Biochemist: The target is a HutD family protein from Microbacteriaceae: MERGAAIRPVRELPATRWRNGLGMTRQVASSSGSEQPDWRISIATVTDGTAFSTFSGYGRAFTPLAAGRISLLQGGVELSPDADGAVRFDGGVAISARVRGGASLAVNVMARTGLHECSRWRTVTGDFVNDDPSIRAVILAGGAVATLDGVKVSAPAVIEPGSFVQCTRARFLEIHICSTTTDSSYRQGHLS

The starting minibinder is: GPEDLLDFFDEDEEDGKEFVRMFIKKYRSGKLNKSELLNAVMVIFDFFGVDKPEEELLKIIEQ

Predicted complex (target, then binder):
């Protein structure tokens, strides 16, 4: 059984230009509509030499959507990615980016201290279901052509919560954010 | 020429045009080479949902 359109093209996501003019962000998901949500997930363009805004009280995880194009530096020293390519740092710390090729794309996760987040890459052929309550976003990565429900889809795109899709060589970044203290009580009143 | 790349954006996509203008300026001043301009444009096009093959973009840049 095929479901209806379960994919949201990135161009349809709300976009904000950075104050410094060196990047743009599209919001994928947020724990609330407030200006200081418990967590927020976005896709950003990043240009070479970009300095990131600081967000005290948040941890950040920054995952390039294309391998080997972005290096994050603190005080001139490159931060190390984890096994899934995520670079994690305190949101209150000054970070700059070096970008091969002028510009690149990355996923940015911000989560308040006390929340746990991880980003995991998956390659899927066959059934995929976005129904795990700890998954806050599923993002189809750029660069490769994937087929979802028999339709060719260009990345980046977001797979909506609750969706079933039939995949052929889909590469997803799954973003998990969970906590026993805040997750269930914070869902009231915000779903987009 | 590279300025023709701006024609792929809709009128309400001014932020995309401004990024591409910035990269074209860097290319014209020698701060980006041709390969870097092509890559940067492809990234911006992906972000804005402009689906054009790399070969077409390269031809435009080289004109």
């Amino acid at each position: 059984m095929e479901r209806g359109a379960a994919i949201r093209p990135v161009r349809e996501l709300p976009a904000t230009r950075w104050r410094n003019g060196l990047g743009m962000t599209r919001q994928v998901a947020s724990s609330s509509g407030s200006e200081q949500p418990d967590w927020r997930i976005s896709i950003a363009t990043v240009t070479d030499g970009t300095a990131f805004s600081t967000f005290s009280g948040y941890g950040r995880a920054f995952t390039p959507l294309a391998a080997g194009r972005i290096s994050l530096l603190q005080g001139g020293v490159e931060l190390s990615p984890d096994a899934d390519g995520a670079v994690r740092f305190d949101g209150g710390v000054a970070i700059s980016a070096r970008v091969r090729g002028g510009a690149s794309l990355a996923v940015n996760v911000m989560a308040r201290t006390g929340l746990h987040e991880c980003s995991r890459w998956r390659t899927v052929t066959g059934d995929f279901v976005n129904d795990d309550p700890s998954i806050r976003a599923v993002i189809l990565a750029g660069g490769a052509v994937a087929t979802l429900d028999g339709v060719k889809v260009s990345a980046p795109a977001v797979i909506e919560p609750g969706s079933f899709v039939q995949c052929t060589r889909a590469r997803f970044l799954e973003i998990h954010i969970c906590s026993t203290t805040t997750d269930s009580s914070y869902r009231q009143g915000h779903l987009s | 020429g590279p300025e023709d790349l701006l024609d792929f954006f809709d009128e309400d996509e001014e932020d995309g045009k401004e990024f591409v203008r910035m990269f074209i300026k860097k290319y014209r001043s020698g701060k980006l080479n041709k390969s870097e301009l092509l890559n940067a444009v492809m990234v911006i096009f992906d972000f804005f949902g402009v689906d054009k093959p790399e070969e077409e973009l390269l031809k435009i840049i080289e004109q």

Structural biologist: Every structure and binding outcome here comes from prediction, and none is measured.

Biochemist: The first step pairs F19->I with E36->K in the binder. F19 rests against target L22, G23 and M24, and E36 against target G101. Does this variant hold on to the target more tightly?

Structural biologist: Seemingly not; its predicted grip loosens greatly, and no reliable complex emerges. Isoleucine may cover that patch less well than a flat ring, or the charge reversal may hurt. The starting design remains the incumbent.

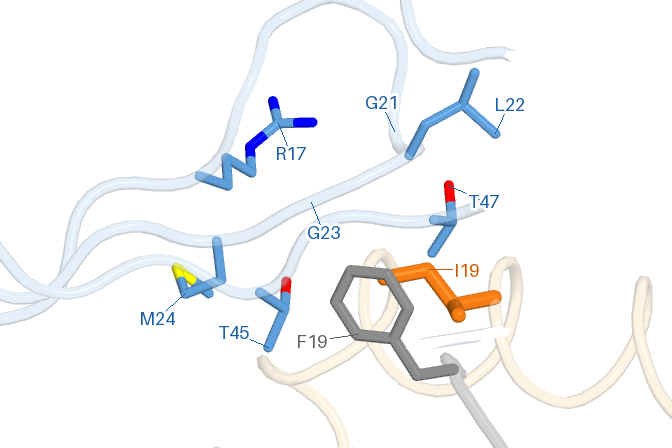
F19->I near target L22, G23 and M24, with the old side chain gray, the new one orange and target residues blue. The close-ups each come from a single predicted structure, whose polar contacts are dashed; the text follows the consensus of the predictions, so the two can differ.

Biochemist: Next come E13->M and G49->A, both in loops. E13 forms a salt bridge with target R11, which G49 only grazes. What happens to binding?

Structural biologist: It likely goes down sharply, with no dependable placement on the target. Methionine cannot keep the salt bridge, and alanine may restrict a turn that glycine allows. Neither is kept.

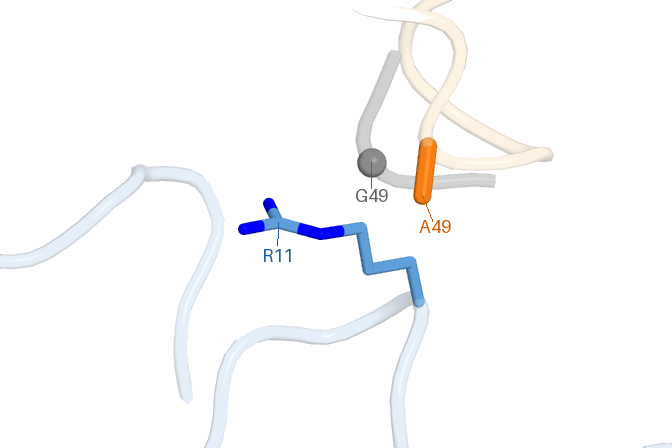
G49->A beside target R11.

Biochemist: Now F9->L, D10->R, F47->M and L57->V. F47, in the third helix, lies against target M24, T25, R26, I43, A44, T45 and L105. D10 skims target R11, and the others make no lasting contact. Could you tell me whether affinity improves?

Structural biologist: Yes, predicted affinity improves, making this the incumbent. M47 gives up target T25 and A44 but keeps the rest, including a backbone hydrogen bond to R26. Flexible methionine may fit this partly hydrophobic site better. Binder R10 leans on target R11 despite their like charges. No single substitution can take the credit.

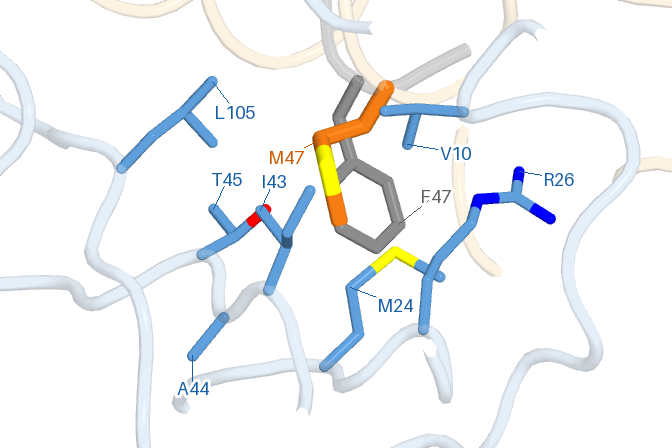
F47->M among target M24, R26, I43, T45 and L105.

Biochemist: Consider E18->T, M22->L, E36->R and V43->R. E18 pairs with target R17, M22 brushes target L22 and T47, E36 meets target G101, and V43 sits on target A103, S104 and L105. Is this predicted to be the better binder?

Structural biologist: No, predicted far worse, without a credible bound arrangement. A salt bridge is forfeited, and a long, charged arginine probably fits poorly in valine's compact spot. The incumbent stands.

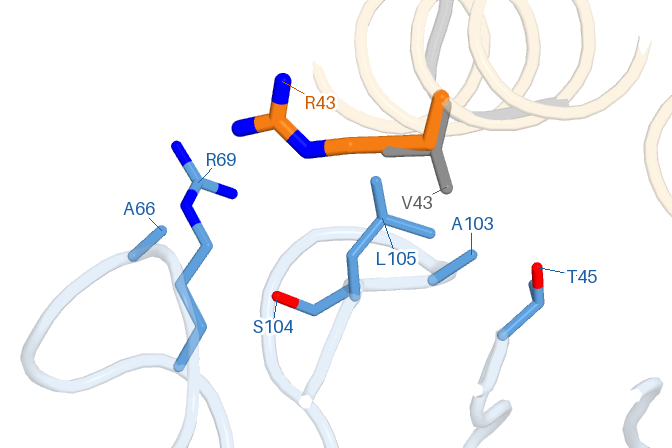
V43->R, laid onto the earlier design's pose, near target R69, A103, S104 and L105.

Biochemist: What happens if we go with E36->R and M47->V? E36 contacts target G101, while M47 reaches target M24, R26, I43, T45 and L105.

Structural biologist: Predicted binding gets much weaker, and the complex is uncertain, so both are dropped. Valine is probably too short and suits a helix less well. Every variant so far with a positive residue at binder position 36 also fares badly, though always with other substitutions.

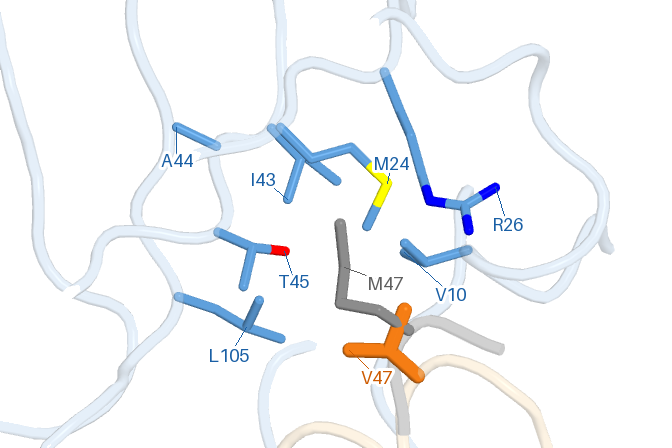
M47->V near target M24, R26, I43 and L105.

Biochemist: Then M22->E and D46->A. M22 has only glancing contact with target L22 and T47, and D46 lies against target P156. How does affinity change?

Structural biologist: The pair probably raises it, and becomes the incumbent. E22 has no lasting target contact, and A46 just grazes the proline. Alanine favors helices and removes a charge beside a nonpolar ring, which may help, but the contacts offer no clear explanation.

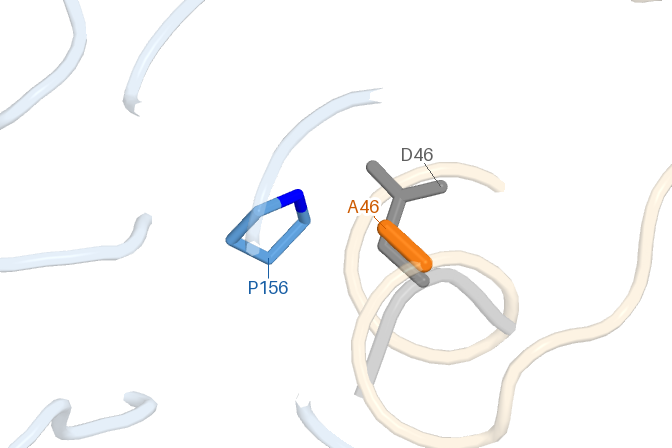
D46->A beside target P156.

Biochemist: Take D15->E and M47->L. In the incumbent, D15 touches target R17, and M47 touches target V10, R26, I43 and L105. Is the hold any tighter?

Structural biologist: Seemingly not; the modelled grip loosens considerably, so neither stays. E15 shifts to target M24, and binder F19 loses target R17. L47 retains only target V10 and L105, without the backbone hydrogen bond to R26. Branched leucine may be unable to follow methionine's path.

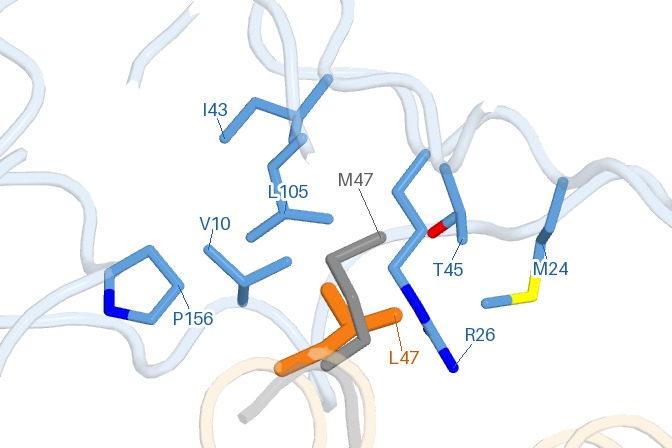
M47->L near target V10, R26, I43 and L105.

Biochemist: Next are L9->F, S35->D, A40->S and M47->F. L9 and S35 have no steady partners, A40 nestles against target G102, and M47 keeps the contacts just described. What happens to binding?

Structural biologist: It likely goes down, leaving the incumbent in place. S40 hydrogen-bonds to the backbone of target G101. F47 spreads across target M24, T25, A44 and T45 but loses V10 and I43. Broader contact need not mean a better fit, though the ring may not be the cause.

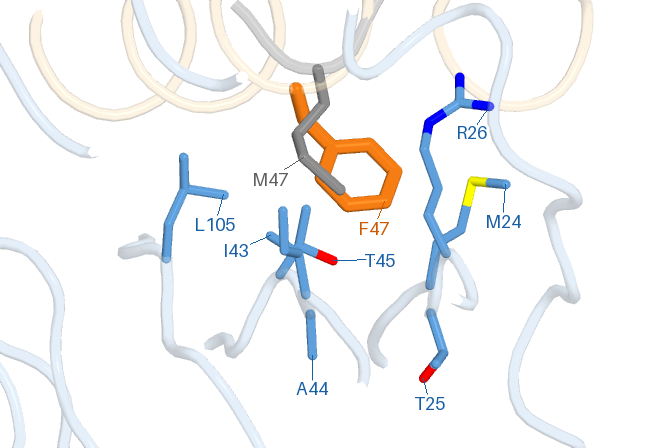
F47, from M47->F, among target M24, T25, R26, T45 and L105.

Biochemist: Now R10->Q and F48->R. R10 lies along target R11, while F48 covers target M24 and makes a backbone hydrogen bond to R11. Would you say affinity improves?

Structural biologist: No, predicted affinity drops steeply, and both are discarded. Q10 disengages, and R48 still meets target M24 but loses the hydrogen bond. The salt bridges from binder E13 and E18 to target R11 and R17 vanish too. A positive charge replacing the ring plausibly unsettles this arginine-rich region.

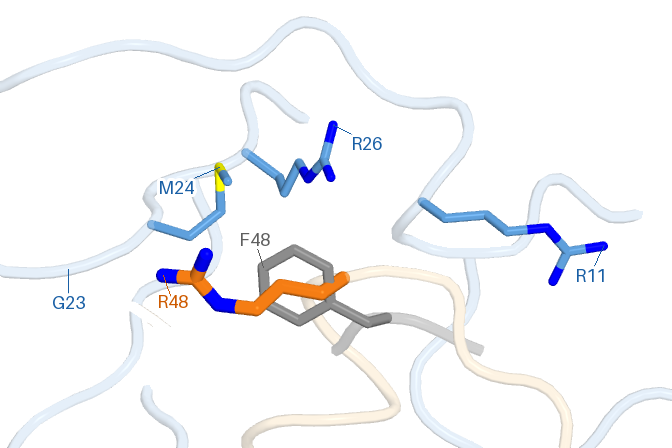
F48->R near target R11, M24 and R26.

Biochemist: What about F19->L with M47->E? F19 spans target R17, L22, G23, M24 and T47, and M47 sits by target V10, R26, I43 and L105. Is that predicted to bind better?

Structural biologist: No, predicted much worse, with no trustworthy docking. Shrinking one hydrophobic anchor while charging another probably costs too much packing. The incumbent is unchanged.

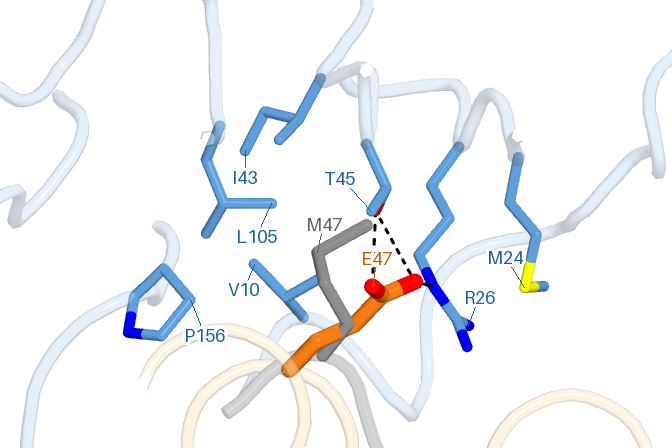
M47->E near target V10, R26, I43 and L105.

Biochemist: Suppose we go with R10->F and N39->S. R10 contacts target R11, and N39 hydrogen-bonds to the backbone of target G101 and A103. What happens?

Structural biologist: Binding is expected to get far weaker, so neither carries forward. S39 bonds to target R69 instead, perhaps lacking the amide's ability to bridge that loop. F10 finds no steady partner, and binder E13 loses its salt bridge to target R11.

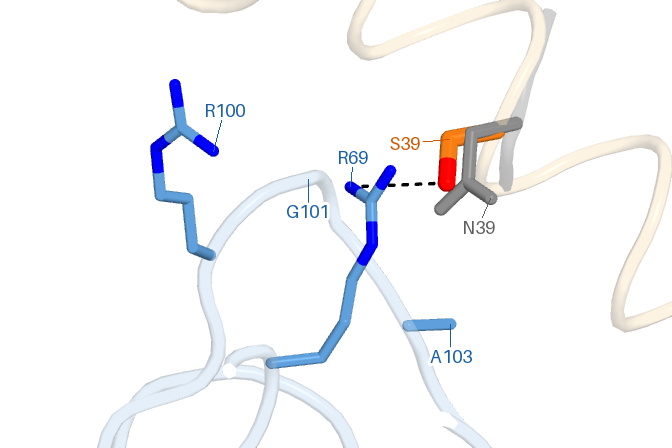
N39->S near target R69, G101 and A103.

Biochemist: Then R10->E, at the contact with target R11, and A40->S, against target G102. How do they change affinity?

Structural biologist: They probably lower it a great deal, and the incumbent stays. E10 makes no lasting contact despite its complementary charge. S40 hydrogen-bonds to the backbone of target G101 and A103, but binder E18 loses its salt bridge, and F19 loses target R17 and M24. The gain at one end may pull the other out of position.

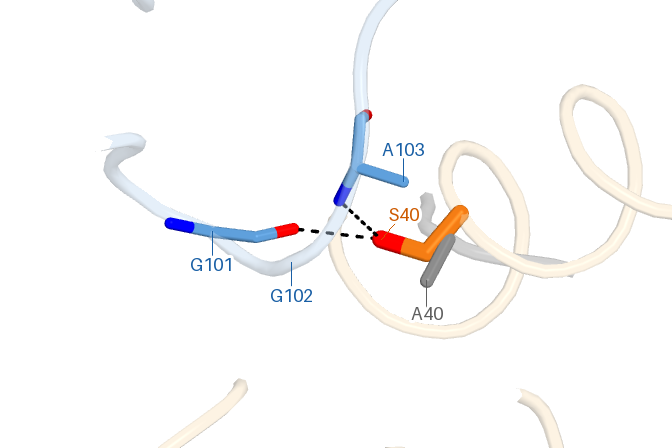
A40->S beside target G101, G102 and A103.

Biochemist: Next, E13->D and E18->D shorten the acids paired with target R11 and R17, respectively. Does this variant hold on more tightly?

Structural biologist: Seemingly yes, according to the prediction, and it becomes the incumbent. Both salt bridges persist. Shorter side chains may sacrifice less freedom on binding, though the partners are unchanged and the two effects cannot be separated.

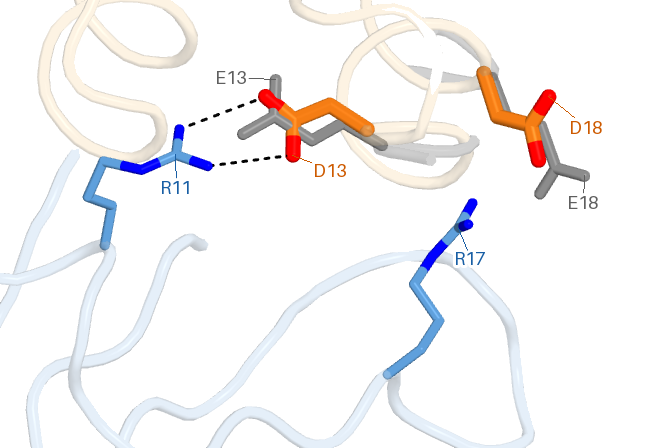
E13->D and E18->D with target R11 and R17.

Biochemist: K25->E and E54->D alter the second and fourth helices, where neither residue steadily touches the target. What happens to binding?

Structural biologist: It likely stays put. The new residues also remain off the interface, which probably explains it, although binder F19 loses touch with target T47. The incumbent is retained.

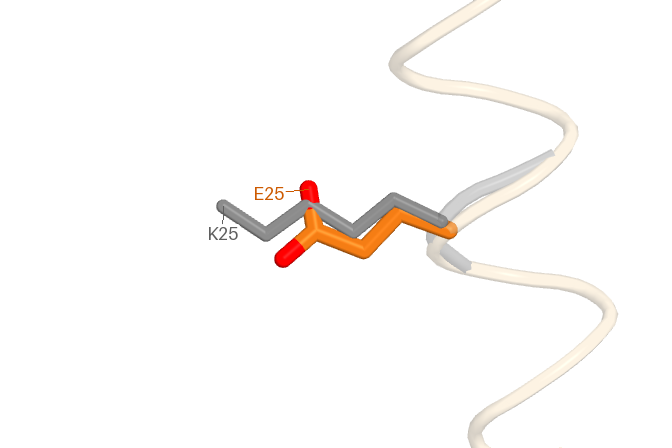
K25->E, with no target residue close enough to draw.

Biochemist: Now R10->D, F19->L, E36->D and M47->E. R10 meets target R11, F19 covers the patch around target L22, E36 touches target G101, and M47 sits by target I43 and L105. Can you tell me whether affinity improves?

Structural biologist: No, computed affinity drops, and these are set aside. D10 disengages, D36 keeps target G101, and L19 holds only target R17 and M24. E47 forms a salt bridge with target R26 and a hydrogen bond to T45, but leaves V10, I43 and L105. The polar gains apparently fail to repay the lost packing.

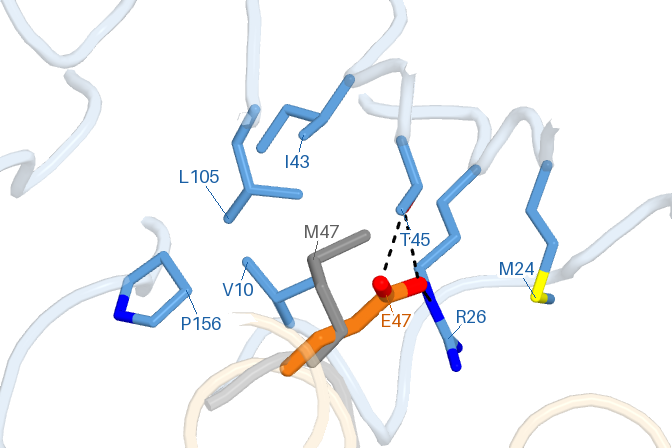
M47->E near target R26, I43, T45 and L105.

Biochemist: Which design is best overall?

Structural biologist: The one from step thirteen, predicted to bind far better than the start, with a confident interface. It carries F9->L, D10->R, E13->D, E18->D, M22->E, D46->A, F47->M and L57->V.

Its sequence is: GPEDLLDFLREDDEDGKDFVREFIKKYRSGKLNKSELLNAVMVIFAMFGVDKPEEEVLKIIEQ

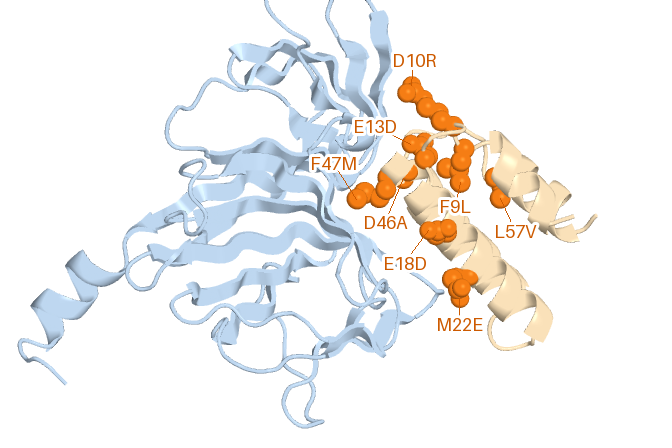
The whole final complex, with the target pale blue, the binder pale orange and side chains that differ from the start as orange spheres.

Biochemist: So what does this target want from a binder?

Structural biologist: The predictions favor hydrophobic anchors flanked by short acids. Binder F19 and F48 cover the region around target M24, F23 meets target T47 and A103, compact V43 sits on target A103 to L105, and flexible M47 reaches target V10, I43 and L105. Binder D13 pairs with target R11, and D15 and D18 with target R17. Binder N39 and small A40 fit the target's G101 loop. Arginine is favored at binder position 10, although charge cannot explain why.

Since the substitutions come in groups, the cautions are tentative. The predictions disfavor shrinking binder F19, branching or charge at 47, positive residues at 36, 43 or 48, serine at 39 or 40, and giving up the salt bridges.